# Substitutions in a helical minibinder against ubiquitin-conjugating enzyme E2 27

The starting design is a 64-residue minibinder with two helices, and it has no well-defined position on its target, ubiquitin-conjugating enzyme E2 27 from Arabidopsis thaliana. All structures and outcomes described here are computed, and none comes from a laboratory measurement.

Target sequence: MIDFSRIQKELQDCERNQDSSGIRVCPKSDNLTRLTGTIPGPIGTPYEGGTFQIDITMPDGYPFEPPKMQFSTKVWHPNISSQSGAICLDILKDQWSPALTLKTALVSIQALLSAPEPKDPQDAVVAEQYMKNYQVFVSTARYWTETFAKKSSLEEKVKRLVEMGFGDAQVRSAIESSGGDENLALEKLCSA

Starting design: SPEEAIREHLAWAEASLAAFEAVDARNRRNGNFGPDAREFRREIRRLRRIIRLLRRRLRELEAQ

Structure prediction before any mutation:
Amino acid sequence: MIDFSRIQKELQDCERNQDSSGIRVCPKSDNLTRLTGTIPGPIGTPYEGGTFQIDITMPDGYPFEPPKMQFSTKVWHPNISSQSGAICLDILKDQWSPALTLKTALVSIQALLSAPEPKDPQDAVVAEQYMKNYQVFVSTARYWTETFAKKSSLEEKVKRLVEMGFGDAQVRSAIESSGGDENLALEKLCSA
Amino acid sequence: SPEEAIREHLAWAEASLAAFEAVDARNRRNGNFGPDAREFRREIRRLRRIIRLLRRRLRELEAQ
Repeated sequence: MIDFSRIQKELQDCERNQDSSGIRVCPKSDNLTRLTGTIPGPIGTPYEGGTFQIDITMPDGYPFEPPKMQFSTKVWHPNISSQSGAICLDILKDQWSPALTLKTALVSIQALLSAPEPKDPQDAVVAEQYMKNYQVFVSTARYWTETFAKKSSLEEKVKRLVEMGFGDAQVRSAIESSGGDENLALEKLCSA
Repeated sequence: SPEEAIREHLAWAEASLAAFEAVDARNRRNGNFGPDAREFRREIRRLRRIIRLLRRRLRELEAQ
């Protein structure tokens, strides 16, 4: 039988804002078994500046069974499926302990973003790239962070497109006509 | 310079395209054709278009 009072307590503890990790947890609805975790990308990594969403499903046996956690934001990382968002992390399976919490699990996932384990991968394609061509890995991970995990300001989008040699007014018009979509704006600028 | 900015973006787009194509190939081998697989194929098409347009733009700038 699921312990809703423990889940409520953990949610309250996560709402306290003195935590430098920046991690948040909230229910998706009035159903406390379905939660969303939010993890900022660690500074000094290709994930820096990104905000990553984690789908959390609480099993009936929580806290004696681990929470099911899966990225809903697409991320390029050796231990996270680029296809499904499944996470390879021992505390989410056979190393789970009832002393661990949702917060502890999310902090561990954030730490995993800083310290990939490519020899025990969830995504063999990403892990191979990480081990064999690290510069390409970093470029791809950063591109995915910019594409899926960030909301760039209008001025950041304008700067990038103007740097490519398009005029400021032309760029602003293209972004506006594209509903703020930088990639669609780029297509329009290159086709003009 | 505009040429350098375009070359940098091309490098990132080409690396991302290779990554998306690898995932797509794995999806096809595993018989996975669901919504996530369709999303990766849409990204592949978009990246190919952007790469083609930026290569053309770079050639135009270099000819000036």

## V23I

The first mutant lengthens Val23, on helix 1 of the binder, by one carbon to isoleucine. With the starting design not reliably placed, the valine has no assignable partner. In the prediction, the V23I mutant looks like neither a better nor a worse binder than the starting design. Its placement is still uncertain, which suggests that a little extra hydrophobic bulk here is not enough to anchor it. Val23 stays.

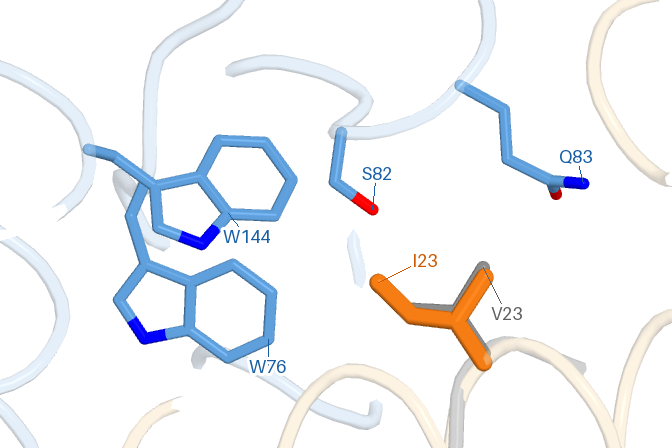
V23I is shown with the old side chain in gray, the new one in orange, and target residues Trp76, Ser82, Gln83 and Trp144 in blue. These views use one predicted model apiece and draw its polar contacts as dashes; the text counts only contacts that most of the models share.

## P2A

Binder Pro2, at the start of helix 1 and likewise without defined contacts, becomes alanine. Introduced into the starting design, P2A produces no net change in predicted binding. Alanine frees the backbone from the proline ring, but helices readily tolerate proline in their first turn, so there may be little strain to relieve. The binder's position remains unresolved, and the proline is kept.

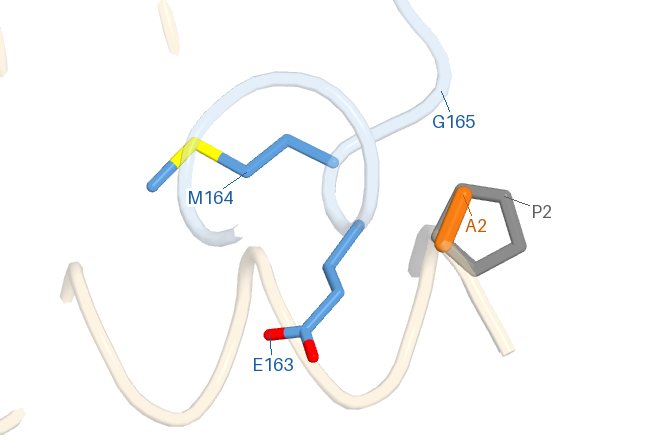
P2A is shown with target residues Glu163, Met164 and Gly165.

## H9L

Leucine replaces His9 on binder helix 1, whose partners cannot be identified in the starting design. If this substitution is made, binding is expected to be poorer. Leucine lacks the hydrogen-bonding nitrogens of the histidine ring, but neither design docks clearly enough for contacts to explain the decline. His9 is retained.

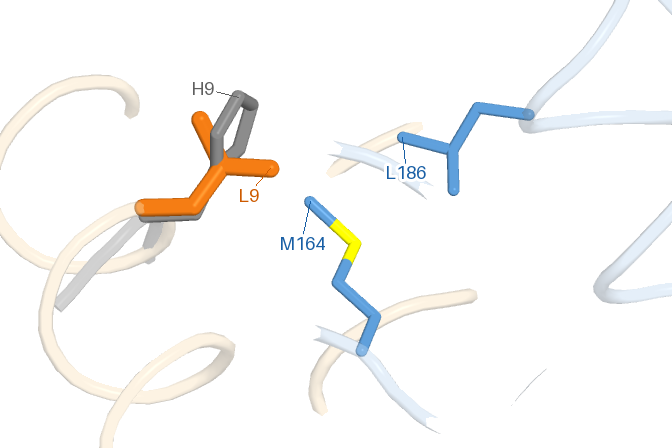
H9L is shown with target residues Met164 and Leu186.

## F20L

This mutant exchanges the aromatic Phe20, another helix 1 residue with no established target contact, for the smaller leucine. Predicted affinity shows no real departure from that of the starting design. Both side chains are hydrophobic, which may make them similar in a binder that still has no settled site. The substitution is not carried forward.

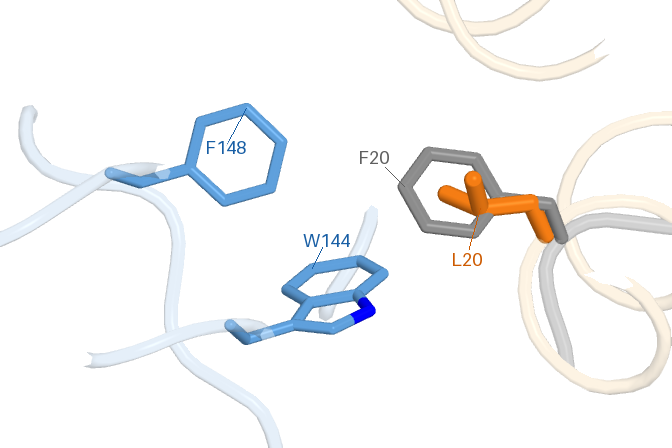
F20L is shown with target residues Trp144 and Phe148.

## L54V

On binder helix 2, Leu54 is shortened to valine, again with no dependable picture of what it originally touches. For the L54V mutant, the computed strength of binding stays about level. Valine branches close to the backbone and generally suits helices less well than leucine, but no clear cost appears while the docking remains ambiguous. The starting design is still the best design so far.

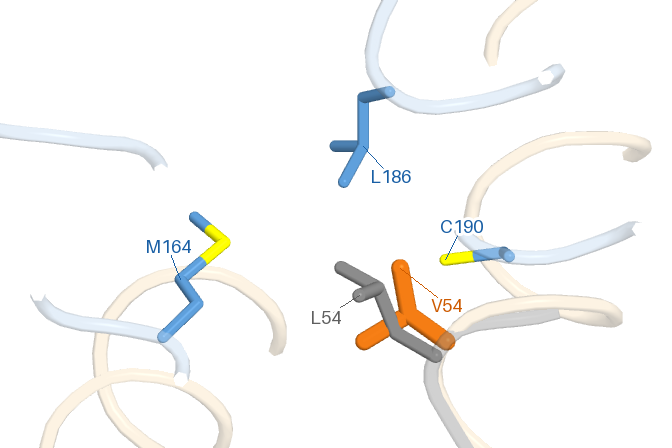
L54V is shown with target residues Met164, Leu186 and Cys190.

## A22Q/R46A

Two binder residues without defined partners change together: Ala22 on helix 1 becomes glutamine, and Arg46 on helix 2 becomes alanine. As modelled, the double mutant looks about as good a binder as the starting design.

Gln22 rests against target Val125, while Ala46 makes no consistent contact. A longer side chain at position 22 can thus reach the target, though its effect cannot be separated from that of removing the arginine. Neither substitution is kept.

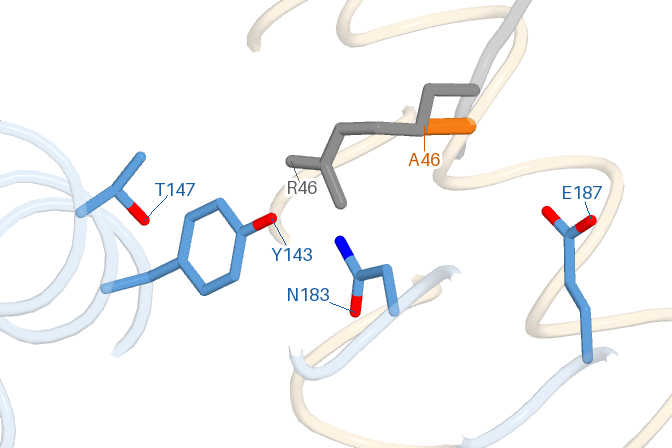
R46A is shown with target residues Tyr143, Thr147, Asn183 and Glu187.

## A13L

Leucine takes the place of Ala13, a binder helix 1 residue with no assignable contacts. Introduced into the starting design, A13L produces a gain in predicted binding.

The binder now adopts a defined position, with Leu13 against target Tyr143. Leucine offers an aromatic ring much more nonpolar surface than alanine does, and this probably helps helix 1 settle on the target. The A13L mutant becomes the best design so far.

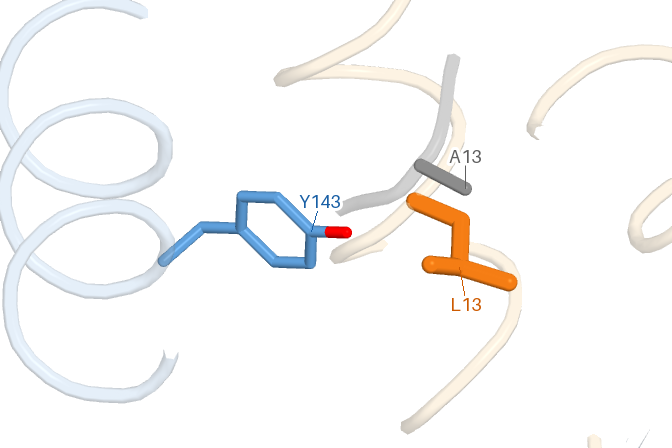
A13L is shown with target residue Tyr143.

## W12G

Binder Trp12, on helix 1, lies against target Ser139, Arg142, Tyr143 and Glu146 and forms a hydrogen bond to the Ser139 backbone. Glycine removes this side chain entirely. If W12G is made, binding is expected to be comparable to that of the best design so far.

Gly12 only grazes Tyr143, and the interface rearranges elsewhere. Binder Ser16 gains a hydrogen bond to target Trp144, and binder Val23 meets target Gln83. Meanwhile, binder Ala19 and Phe40 part from target Thr140 and Trp144, respectively, and binder Arg26 loses its salt bridge to target Asp123. The new contacts may offset the losses, which would suggest that the binder can sit in more than one way at this stage. Trp12 is retained.

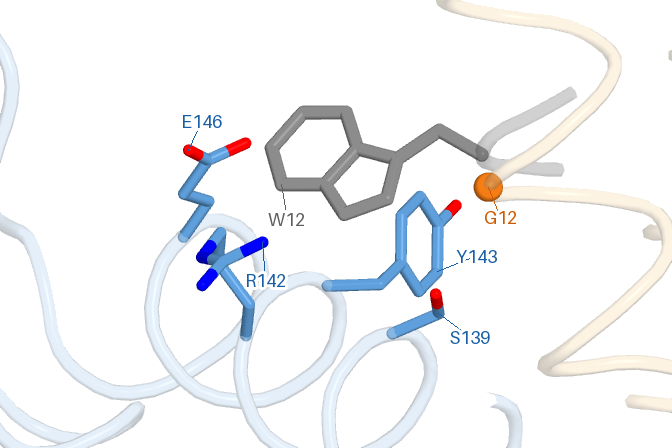
W12G is shown with target residues Ser139, Arg142, Tyr143 and Glu146.

## D36L/L53Y

Both substitutions fall on binder helix 2. Asp36, in marginal contact with target Gln83, becomes leucine, and Leu53, which sits against target Glu187 and Cys190, becomes tyrosine. In the prediction, this mutant looks like a worse binder than the best design so far.

The binder no longer holds a reliable position. Tyrosine may be too bulky for the space that Leu53 occupies, or leucine may suit the polar surroundings of position 36 poorly. Neither substitution is tested alone, so the cause remains open, and both are dropped.

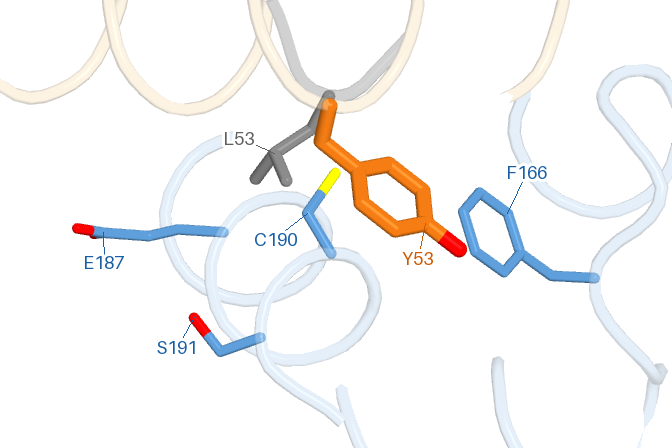
L53Y is shown with target residues Phe166, Glu187, Cys190 and Ser191.

## A22L/I50L

Leucine replaces both Ala22 on binder helix 1, which just brushes target Val125, and Ile50 on helix 2, which contacts target Asn183, Leu186 and Glu187. Predicted affinity shows a slight improvement over the best design so far.

Leu22 makes fuller contact with Val125, and Leu50 keeps the partners of the isoleucine. Binder Trp12 loses both its packing and its hydrogen bond with target Ser139. The small gain could reflect better hydrophobic contact at position 22, a side chain better suited to a helix at position 50, or both. The pair joins A13L in the best design so far.

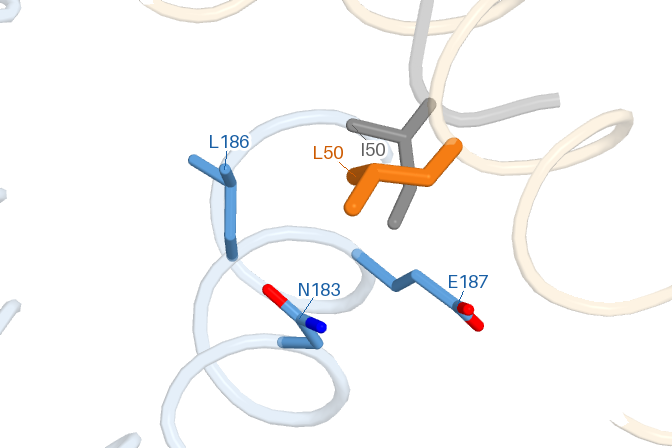
I50L is shown with target residues Asn183, Leu186 and Glu187.

## L22R

The newly introduced binder Leu22, lying against target Val125, is changed to arginine. For the L22R mutant, the computed strength of binding shrinks relative to the best design so far.

Arg22 makes only glancing contact with target Val125, Gln129 and Val136. Binder Trp12 regains its hydrogen bond to the target Ser139 backbone and binder Asp36 meets target Gln83, but binder Phe20 and Phe40 separate from target Phe148 and Lys74, respectively. A flexible, charged side chain is probably a poorer match than leucine for the nonpolar valines, and the lost phenylalanine contacts may add to the cost. Leu22 stays.

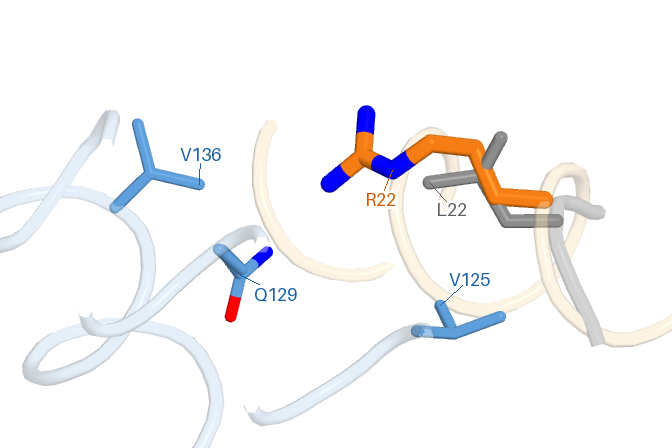
L22R is shown with target residues Val125, Gln129 and Val136.

## S16D

Binder Ser16, in the middle of helix 1, touches target Tyr143 and is replaced by the negatively charged aspartate. Introduced into the best design so far, S16D produces a large gain in predicted binding.

Asp16 forms a hydrogen bond to target Thr147, and nearby contacts shift. Binder Trp12 also hydrogen-bonds to Thr147, binder His9 hydrogen-bonds to target Asn183, and binder Ala15 comes to rest on Tyr143. In exchange, Trp12 leaves target Arg142 and binder Leu13 leaves Tyr143. A carboxylate is a good acceptor for a threonine hydroxyl, and this pairing plausibly holds helix 1 where its other polar groups also find partners. S16D is carried forward.

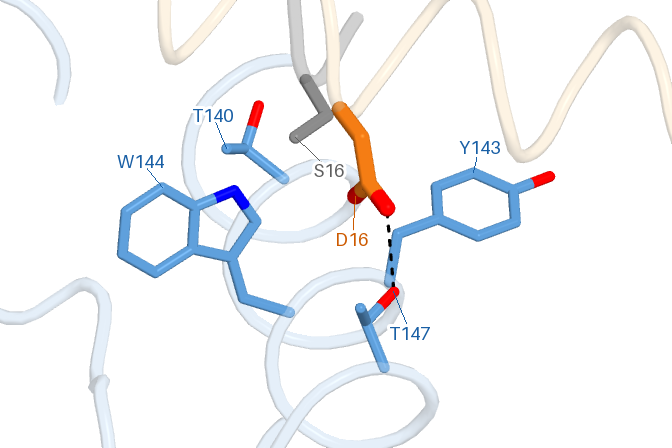
S16D is shown with target residues Thr140, Tyr143, Trp144 and Thr147.

## R26L

Late in binder helix 1, Arg26 leans on target Val125, and this mutant replaces it with leucine. If R26L is made, binding is expected to be far poorer than for the best design so far.

Leu26 still contacts Val125, so local packing does not explain the result. The differences appear on helix 2, where binder Glu39 and Arg46 lose their salt bridges to target Lys74 and Asp181, respectively. Binder Asp36 also leaves target Gln83, while binder Arg49 gains packing against target Glu187. The charge or reach of Arg26 may help to orient the binder as a whole, and the arginine is kept.

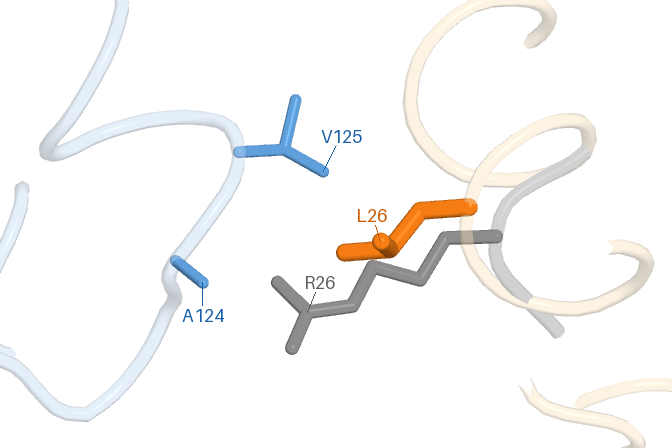
R26L is shown with target residues Ala124 and Val125.

## W12A/V23I

On binder helix 1, Trp12 becomes alanine and Val23 becomes isoleucine. Beforehand, the tryptophan lies against target Tyr143 and Glu146 and hydrogen-bonds to Thr147, while the valine contacts target Trp76, Gln83 and Val125. Predicted affinity shows a steep decline from the best design so far.

Ala12 retains only Tyr143, and Ile23 keeps Trp76 and Gln83 but loses Val125. Binder Asp16 trades its hydrogen bond to Thr147 for one to target Trp144 and moves against Tyr143. Binder Ala15 and Ala19 part from Tyr143 and Trp144, respectively, and binder Arg26 gains a salt bridge to target Asp123.

Losing the bonds to Thr147 is a plausible cause. It would also fit the tolerance of W12G, which is tested in a design where Trp12 does not bond to Thr147. However, V23I alone is tested only in a binder with no settled position, so its extra bulk may matter here too. Neither substitution is adopted.

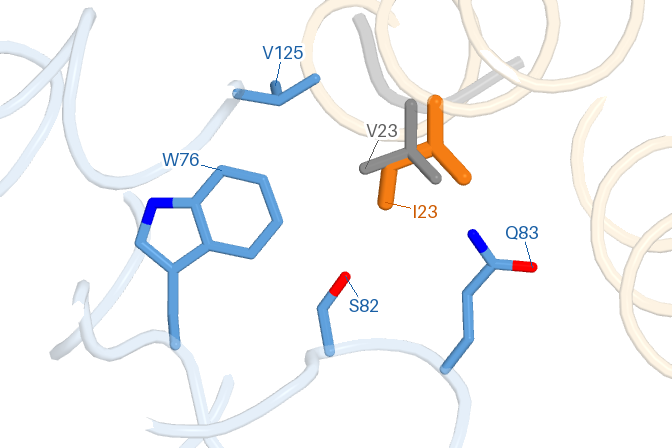
V23I is shown with target residues Trp76, Ser82, Gln83 and Val125.

## A13L/S16D/A22L/I50L

The best design overall carries A13L/S16D/A22L/I50L. It is predicted to bind far better than the starting design, although confidence in its modelled interface is only moderate.

Final design: SPEEAIREHLAWLEADLAAFELVDARNRRNGNFGPDAREFRREIRRLRRLIRLLRRRLRELEAQ

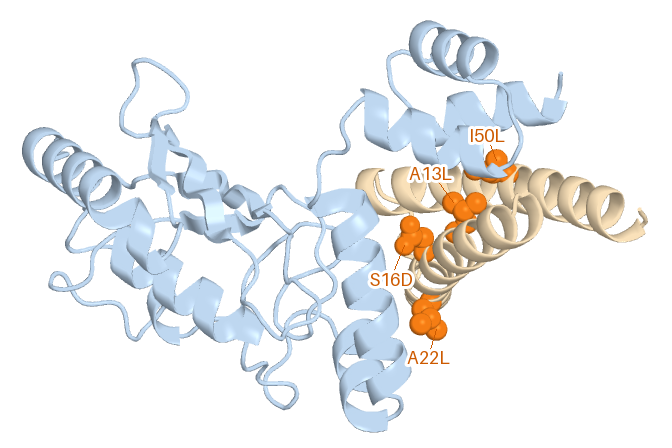
The whole final complex is shown with the target in pale blue, the binder in pale orange, and the side chains that differ from the start as orange spheres.

## What the predictions favor against this target

On binder helix 1, the predictions favor hydrogen-bonding side chains set among nonpolar ones. Aspartate at position 16 gives the largest gain and shares target Thr147 with tryptophan at position 12, while binder His9 and Asn27 bond to target Asn183 and Gln83, respectively. Binder Ala15, Ala19, Phe20 and Val23 cover the target's aromatic Trp76, Tyr143, Trp144 and Phe148, and the start of the helix rests on target Met164. Leucine is favored over alanine at position 13 and over arginine at position 22 when tested, although neither leucine is among the final design's main contacts.

On helix 2, the modelled interface combines hydrophobic packing with complementary charges. Binder leucines 50, 53 and 54 cover the patch around target Leu186 and Cys190, and binder Phe40 lies against target Lys74, Ser82, Gln83 and Trp144. Binder Glu39, Arg46 and Arg49 form salt bridges with target Lys74, Asp181 and Glu187, respectively, though their individual contributions are untested.

The predictions argue against leucine in place of binder His9 or Arg26, against arginine at position 22, and against the pairs D36L/L53Y and W12A/V23I. They favor keeping the hydrogen bonds to target Thr147 and the helix 2 salt bridges intact, since each of the steepest declines disrupts one of these sets.